The target is a glutamine amidotransferase domain-containing protein from Euryarchaeota, or possibly one domain of it. The site consists of a helical stretch and neighbouring loops, with a mix of aromatic, polar and charged side chains.

Target sequence: MTGRTGLLWDNPLIFSRLIEDCGGACESVNPNMLASPFWRGRFGALIIPTGFANPAYSNLLPALRAAEGRIRRFVENGGRLLVFGAGCSRTDAYDWLPFPVTYSFAYGPRAVRFAGEGPFNSLFSGYDLDAVECDGSFPSHGGETLAATPDGEPLLVGKPLGSGMILVTSIHEYPSREFLKEFSCDDRETLF

Starting design, a 94-residue minibinder: MSVKDLSLEEIEKAIEEFAEEAKERKKEGKRPLKIYEAYFISRAFQYLLEKALDKNSEEREEAIRILKKLYKQFRPYLSRKLERIIEELLEENS

Co-folded model of the target and the binder:
């Protein structure tokens, strides 16, 4: 049985090919599907790509807000959620998450330092850790800083919730193959 | 940039500009398409496919022409679902 990832976006993306090339199944979930109380899916993970709150790239944000209770329950029940940078300077772009996240939008390379050894450090594998492209940082949040700049600007935030996990990152690159295999390797599914 | 606000001619020109830039970046050992450029490419090819599959569209034949011209270079940057459908369309219209 192949681990299944829901990729939340207005249209299919190359990101789905990257997940499938790692041996996972990927289903695209558009805003209309996400916002509908009649649509259901079974996934091990959900991914929300960079730019999700920028209307030039996506209409996803209203659907995320409409589905915030379902997203929270998905994670509480063992689902994994990965959220990228909002892609604009909105102060309310993450208001649908079950914990506070402040995002400072500022595109540019960042040096990356890990808080310690951990299963999610592989998100940054394969990049020059002295100059990883990022679209911002998370100067205030209610989670755990897993990776930051040497000056302490958070770049990867983790939040366990129930049996699941939420990751929020400003990396402006696709995650490594190593990360995707681990993030989607568990074929246990949770109803969404 | 919203694809729906562009004519097919404007979409073709935009894809061609990305094609030229991607070739130059590849020569320099860089990623051919930035993430948001890949978003545009995915949206543009999906839109072209929608026009090409719509028997009632006045733009159907133009969309097929653009797909024939530009699809192969960008095939690795599309979802596998989109790739499969476009390949079938192009085979039927070869």
């Amino acid at each position: 049985m192949t681990g299944r990832t829901g990729l939340l976006w207005d249209n299919p993306l190359i990101f789905s090919r990257l997940i499938e090339d790692c041996g996972g199944a990927c289903e695209s979930v558009n805003p209309n599907m996400l916002a509908s109380p009649f649509w259901r899916g079974r996934f091990g993970a959900l991914i929300i790509p960079t730019g999700f709150a920028n209307p030039a790239y996506s209409n996803l944000l209203p659907a995320l807000r409409a589905a915030e209770g379902r997203i929270r329950r998905f994670v509480e029940n063992g689902g994994r959620l990965l959220v990228f940078g909002a892609g604009c300077s909105r102060t309310d772009a993450y208001d649908w998450l079950p914990f506070p996240v402040t995002y400072s939008f500022a595109y540019g390379p960042r040096a990356v330092r890990f808080a310690g050894e951990g299963p999610f450090n592989s998100l940054f594998s394969g990049y020059d850790l002295d100059a990883v492209e990022c679209d911002g940082s998370f100067p205030s949040h209610g989670g755990e800083t897993l990776a930051a700049t040497p000056d302490g600007e958070p770049l990867l935030v983790g939040k366990p919730l129930g049996s699941g996990m939420i990751l929020v990152t400003s990396i402006h690159e696709y995650p490594s193959r190593e990360f995707l295999k681990e993030f989607s390797c568990d074929d246990r599914e949770t109803l969404f | 940039m919203s694809v729906k606000d562009l004519s097919l001619e404007e979409i073709e020109k935009a894809i061609e500009e990305f094609a030229e830039e991607a070739k130059e970046r590849k020569k320099e050992g860089k990623r051919p398409l930035k993430i948001y450029e890949a978003y545009f490419i995915s949206r543009a090819f999906q839109y072209l496919l929608e026009k090409a599959l719509d028997k009632n569209s006045e733009e159907r034949e133009e969309a097929i022409r653009i797909l024939k011209k530009l699809y192969k270079q960008f095939r690795p940057y599309l979802s596998r679902k989109l790739e499969r459908i476009i390949e079938e369309l192009l085979e039927e219209n070869s």

Every structure and every change in binding described here is computed, not measured. Each variant makes its replacements in the best binder so far, called the reference.

True or false: p.Arg31Ile with p.Tyr77Arg would boost predicted affinity? In the starting binder, Arg31 forms a salt bridge with target Glu173, and Tyr77 rests against target Ile14.

False; predicted affinity falls sharply, and the variant has no reliable placement on the target. Losing the charge pair and putting a charge against nonpolar Ile14 could each be responsible.

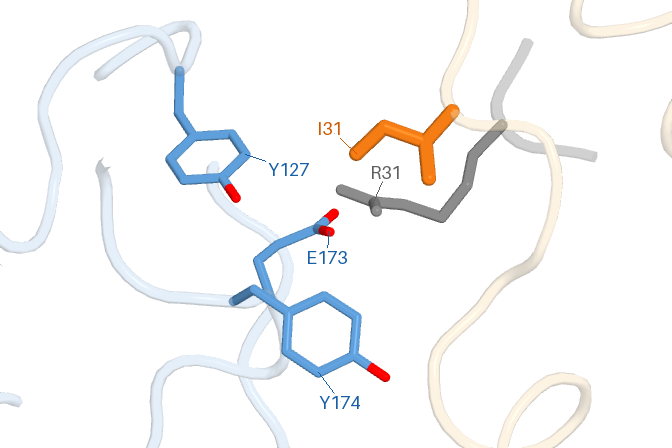
The p.Arg31Ile replacement, with the old side chain in gray, the new one in orange, and target Tyr127, Glu173 and Tyr174 in blue. Here and below, any dashes link polar atoms that lie close in one sampled model; the discussion ignores those that don't recur across predictions.

Compared with the reference, does p.Ser2Arg with p.Pro76Lys improve predicted binding? Binder Ser2, in a loop, has no lasting target contact, while the backbone of Pro76, in helix 3, hydrogen-bonds to target Arg17.

Yes, predicted binding improves, and this variant becomes the reference. Arg2 grazes target Pro55, Lys76 only brushes target Ile14 and Arg17, and binder Ser79 now settles against target Pro12. That added packing may help, but the new side chains' faint contacts explain little.

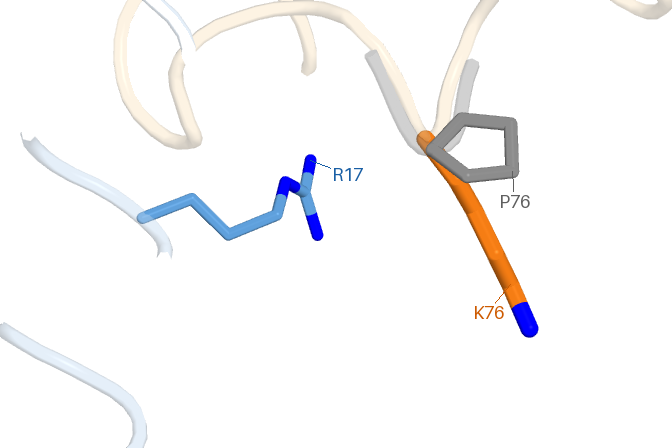
The p.Pro76Lys replacement beside target Arg17.

If p.Tyr36Val and p.Tyr39Trp are introduced into helix 2, does predicted binding go down? Tyr36 hydrogen-bonds to target Thr50 and nestles against it, Gly51, Tyr57 and His172. Binder Tyr39 lies against target Trp9, Leu13, Thr50 and Tyr57 and hydrogen-bonds to the Thr50 backbone.

Yes, predicted binding drops steeply, and no convincing complex emerges. Both hydroxyls are gone, and valine may be too short for one space or tryptophan too bulky for the other.

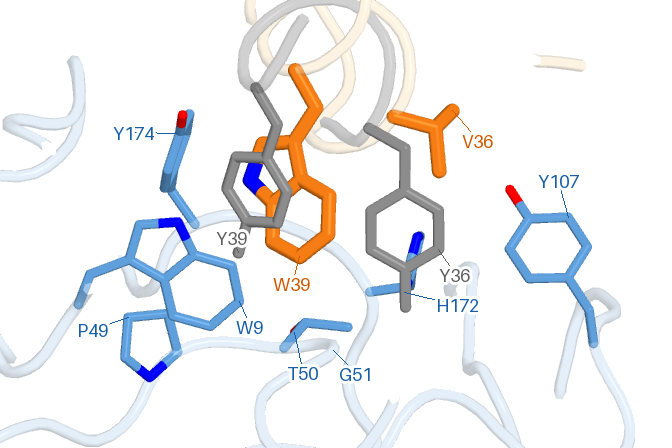
The p.Tyr36Val and p.Tyr39Trp replacements among target Trp9, Thr50, Gly51 and His172.

Is predicted binding lower or higher after p.Ile35Val and p.Arg43Ala, also in helix 2? Ile35 fits against target Thr50, His172, Glu173 and Tyr174. Binder Arg43 lies along target Asn11, hydrogen-bonding to it and to the target's Tyr57 backbone.

Much lower, as computed. Val35 reaches only Thr50 and His172, and Ala43 hardly meets Asn11. Binder Arg2 gains a hydrogen bond to target Asn59, but binder Tyr39 and Ser79 lose their packing against target Tyr57 and Pro12, respectively. The shorter side chains probably leave the interface underfilled.

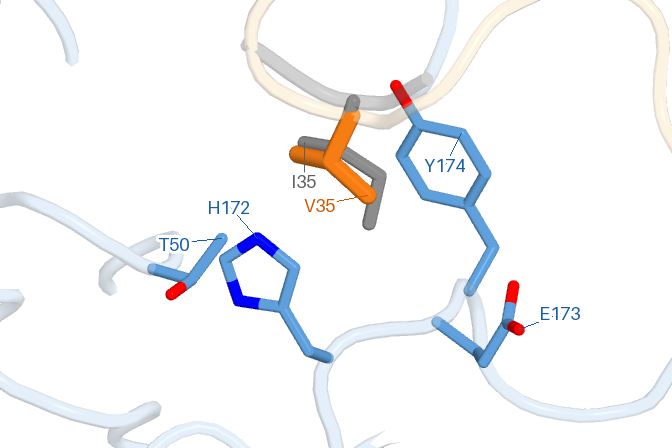
The p.Ile35Val replacement with target Thr50, His172, Glu173 and Tyr174.

Would you expect p.Tyr36Asn with p.Glu83Asp to strengthen, weaken or preserve binding? Tyr36 bonds to target Thr50, and binder Glu83, in helix 4, forms a salt bridge with target Arg17.

They weaken it greatly, by this prediction. Asn36 packs only against target Tyr57 and His172, and Asp83 scarcely reaches Arg17. Binder Tyr39 and Arg43 lose their hydrogen bonds to target Thr50 and Asn11. New ones, from binder Ser42 to Asn11 and from the binder's Ile35 backbone to His172, apparently cannot compensate. Keeping polarity or charge seems insufficient when reach is lost.

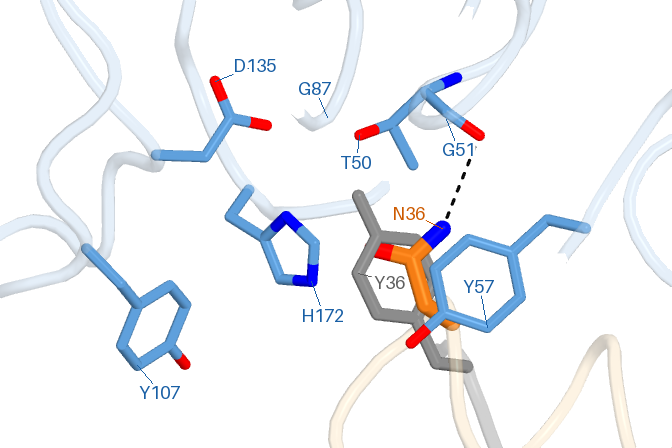
The p.Tyr36Asn replacement near target Thr50, Gly51, Tyr57 and His172.

True or false: p.Ile35Tyr with p.Ser79Gln would raise predicted affinity? Ile35 sits against target Thr50 and His172 through Tyr174, while Ser79, in a binder loop, meets target Pro12.

False; predicted affinity goes far down, leaving the binder's position uncertain. A tyrosine ring may crowd the space that isoleucine fits, though glutamine could also contribute.

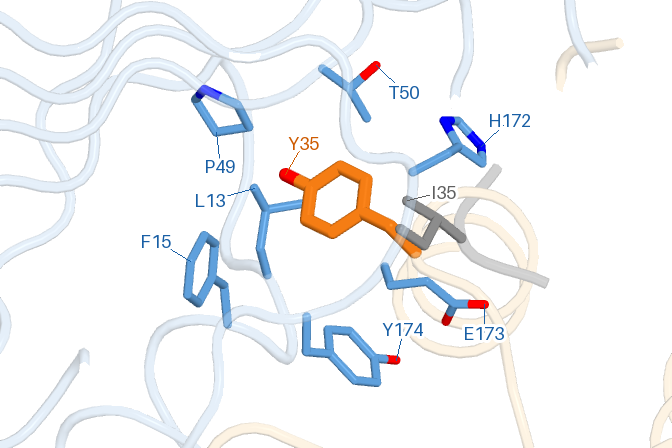
The p.Ile35Tyr replacement with target Thr50, His172, Glu173 and Tyr174.

Does the variant with p.Arg43Leu and p.Leu78Glu improve on the reference's predicted binding? Arg43 bonds to target Asn11 and Tyr57, and binder Leu78 bonds through its backbone to target Arg17.

No, predicted binding declines severely, with no dependable bound arrangement. Leucine's side chain cannot make arginine's hydrogen bonds, which is a plausible cause, but the new charge at binder position 78 might also disturb its loop.

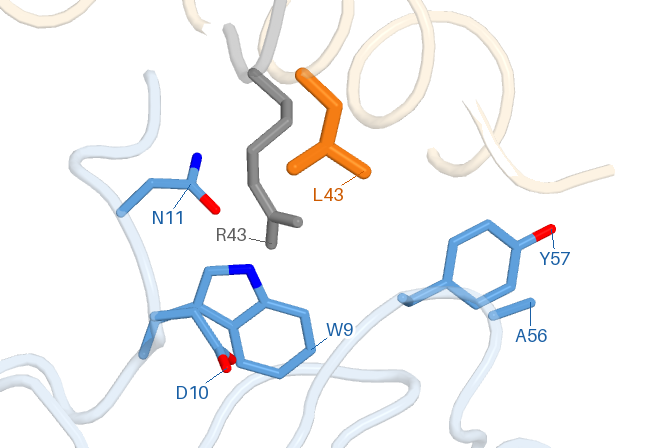
The p.Arg43Leu replacement near target Trp9, Asn11 and Tyr57.

With p.Tyr36Leu and p.Leu78Gln in place, does predicted binding go down? Tyr36 supplies ring packing and a bond to target Thr50, while the Leu78 backbone holds target Arg17.

Yes, it is predicted to drop a long way. Gln78 keeps the backbone bond, but Leu36 retains only its packing against target Tyr57 and His172. Binder Ile35 loses its packing against Thr50, and binder Tyr39 its bond there, although binder Ser42 gains a bond to the target's Pro12 backbone. The loosening around Thr50 makes the tyrosine's removal the likelier cause.

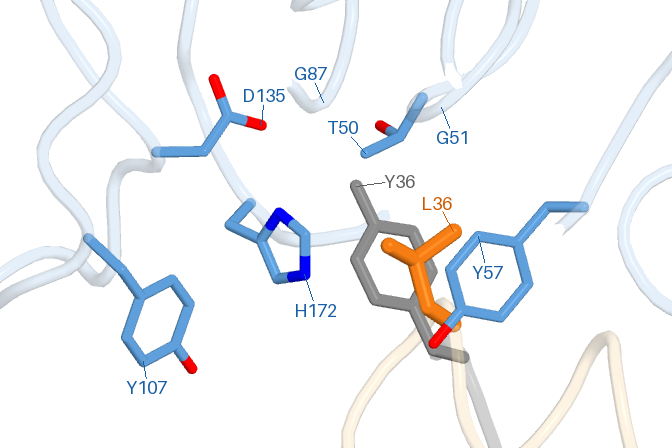
The p.Tyr36Leu replacement among target Thr50, Gly51, Tyr57 and His172.

Is modelled binding lower or higher after p.Gln46Val and p.Lys76Arg? Gln46, in helix 2, skims target Asn11 and Pro12, and Lys76 lightly touches target Ile14 and Arg17.

Lower, as modelled. Val46 has no persistent contact, Arg76 remains as peripheral as lysine, and binder Ser79 slips off Pro12. That lost packing may matter, but these small shifts give no clear explanation.

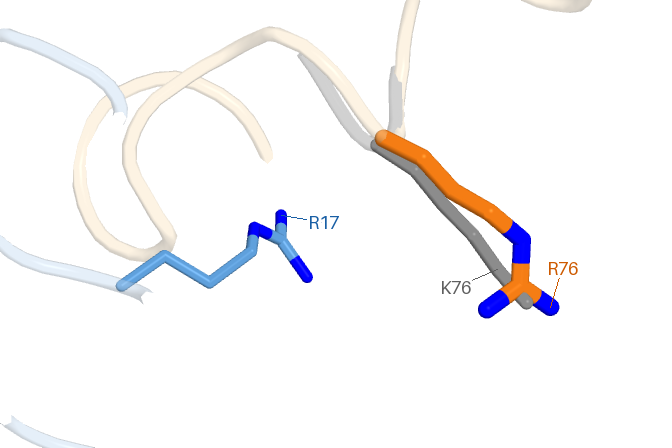
The p.Lys76Arg replacement beside target Arg17.

Are p.Ile35Val and p.Glu83Arg expected to strengthen, weaken or preserve binding? Ile35 leans on target Thr50 and the His172 loop, and Glu83 pairs with target Arg17.

They weaken it greatly, by this computation, and no trustworthy complex is found. Arginine at binder position 83 probably repels Arg17, while valine may give up some packing.

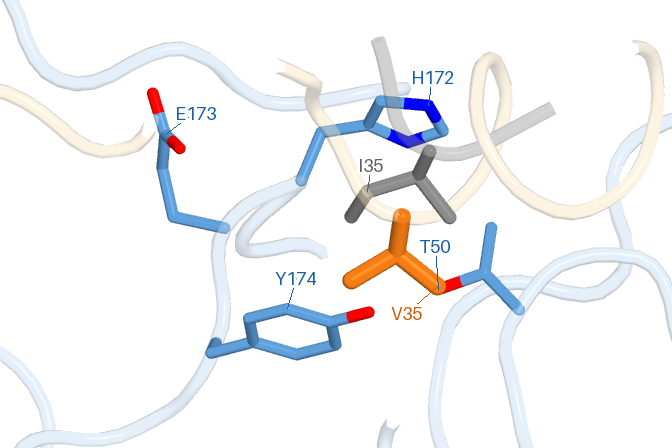
The p.Ile35Val replacement beside target Thr50, His172, Glu173 and Tyr174.

True or false: p.Tyr39Ser with p.Arg43Met would boost predicted affinity? Tyr39 covers target Trp9, Leu13, Thr50 and Tyr57, and Arg43 bonds to target Asn11 and Tyr57.

False; predicted affinity plunges, and the binder cannot be placed with confidence. Serine lacks the ring's broad surface and methionine lacks arginine's hydrogen-bond donors, so either could account for the loss.

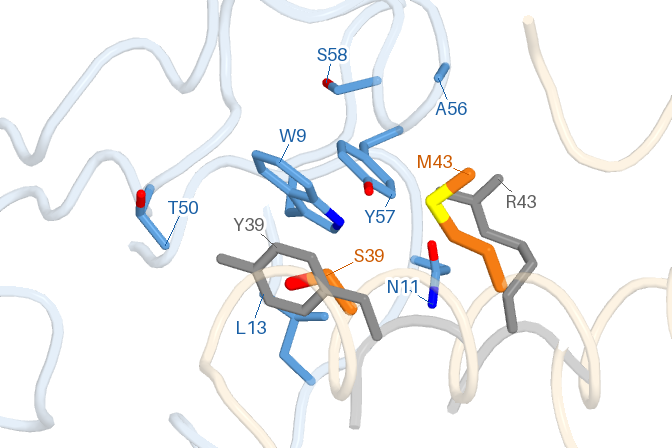
The p.Tyr39Ser and p.Arg43Met replacements with target Trp9, Asn11, Leu13, Thr50 and Tyr57.

Against the reference, does p.Ser79Ala with p.Arg80Tyr improve predicted binding? Ser79 touches target Pro12. Binder Arg80, in helix 4, forms salt bridges with target Glu20 and Asp21 but also presses against the target's like-charged Arg17.

Yes, predicted binding improves, and this variant becomes the reference. Ala79 keeps the Pro12 contact, while Tyr80 lies across Arg17, Glu20 and Asp21 and hydrogen-bonds to Asp21. Broader packing and relief from repulsion plausibly outweigh the lost salt bridges, though alanine's share cannot be separated out.

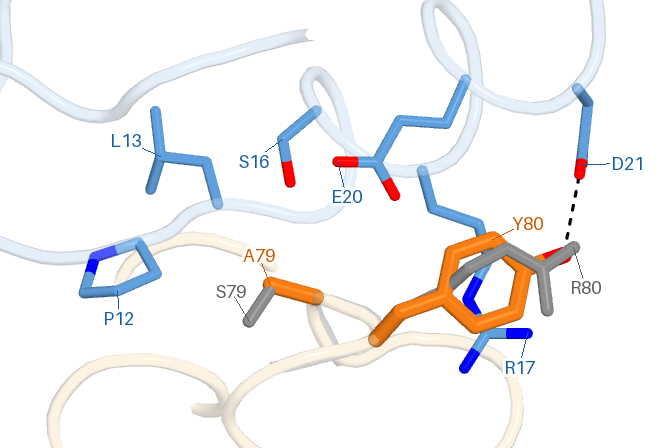
The p.Ser79Ala and p.Arg80Tyr replacements with target Pro12, Arg17, Glu20 and Asp21.

If p.Arg2His and p.Tyr36Glu are introduced, does predicted binding go down? In the new reference, Arg2 grazes target Pro55, Ala56 and Asn59, and Tyr36 adds target Tyr107 to its earlier contacts.

Yes, predicted binding drops. His2 just brushes Pro55. Glu36 rests on target Tyr57 and hydrogen-bonds to target Tyr107 and His172, but gives up target Thr50 and Gly51. The new bonds may partly make up for the missing ring.

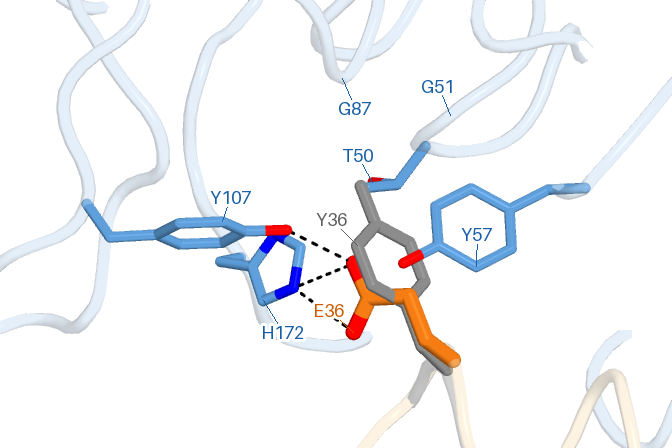
The p.Tyr36Glu replacement among target Thr50, Tyr57, Tyr107 and His172.

Is computed binding lower or higher after p.Tyr39Met and p.Arg43Pro? Tyr39 covers the target's Trp9 and Leu13 patch and bonds to its Thr50 backbone, while Arg43 engages target Asn11 and Tyr57.

Far lower in the prediction, which yields no settled arrangement. Neither new side chain can reproduce the old hydrogen bonds, and proline may also distort helix 2.

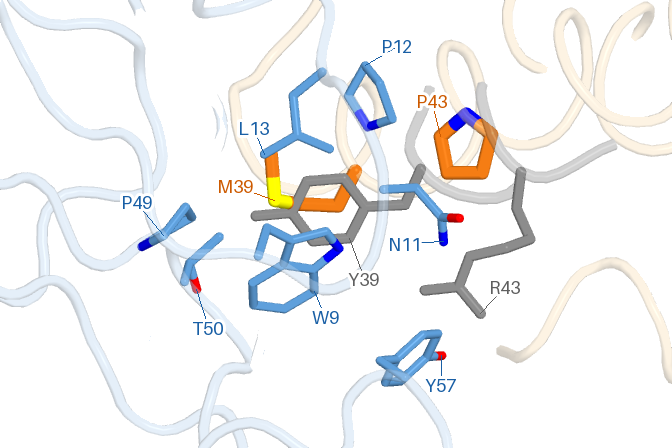
The p.Tyr39Met and p.Arg43Pro replacements near target Trp9, Asn11, Leu13 and Thr50.

Would you expect p.Ile35Tyr with p.Tyr80Glu to strengthen, weaken or preserve binding? Ile35 here meets target His172, Glu173 and Tyr174, and Tyr80 spans target Arg17, Glu20 and Asp21.

They weaken it greatly, by this prediction, and the new contacts cannot be read reliably. Tyrosine may again be too large at binder position 35, and glutamate may be repelled by Glu20 and Asp21.

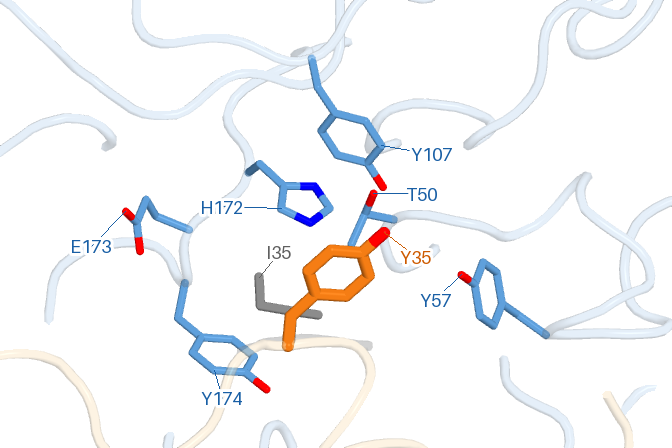
The p.Ile35Tyr replacement, overlaid on the earlier design's pose, with target His172, Glu173 and Tyr174.

The best design overall carries p.Ser2Arg, p.Pro76Lys, p.Ser79Ala and p.Arg80Tyr. It is predicted to bind far better than the starting design, and its interface is modelled with confidence.

Final sequence: MRVKDLSLEEIEKAIEEFAEEAKERKKEGKRPLKIYEAYFISRAFQYLLEKALDKNSEEREEAIRILKKLYKQFRKYLAYKLERIIEELLEENS

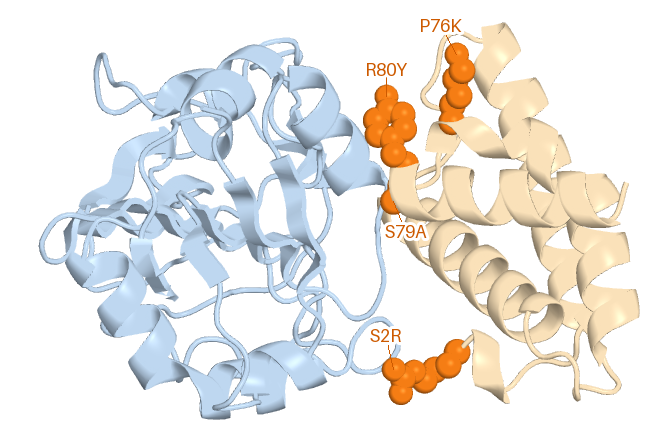
The whole final complex, with the target in pale blue, the binder in pale orange and side chains that differ from the start as orange spheres.

For this target, the predictions favor a binder whose helix 2 offers a medium-sized nonpolar Ile35 to the target's His172 loop, Tyr36 and Tyr39 for ring packing and hydrogen bonds around target Thr50, and a long hydrogen-bond donor, Arg43, for target Asn11 and the Tyr57 backbone. Around target Arg17, they favor backbone bonds from binder Arg75 and Leu78, a neutral aromatic Tyr80, and an acid with the reach of Glu83. At the edges, binder Arg31 pairs with target Glu173, while binder Tyr77 and the small Ala79 cover target Ile14 and Pro12.

Because the replacements come in pairs, each position's preference is an inference. With that caution, the predictions argue against shrinking or enlarging binder Ile35, exchanging Tyr36 or Tyr39, removing the hydrogen bonds of Arg43, placing a charge at position 80, or shortening Glu83 or reversing its charge.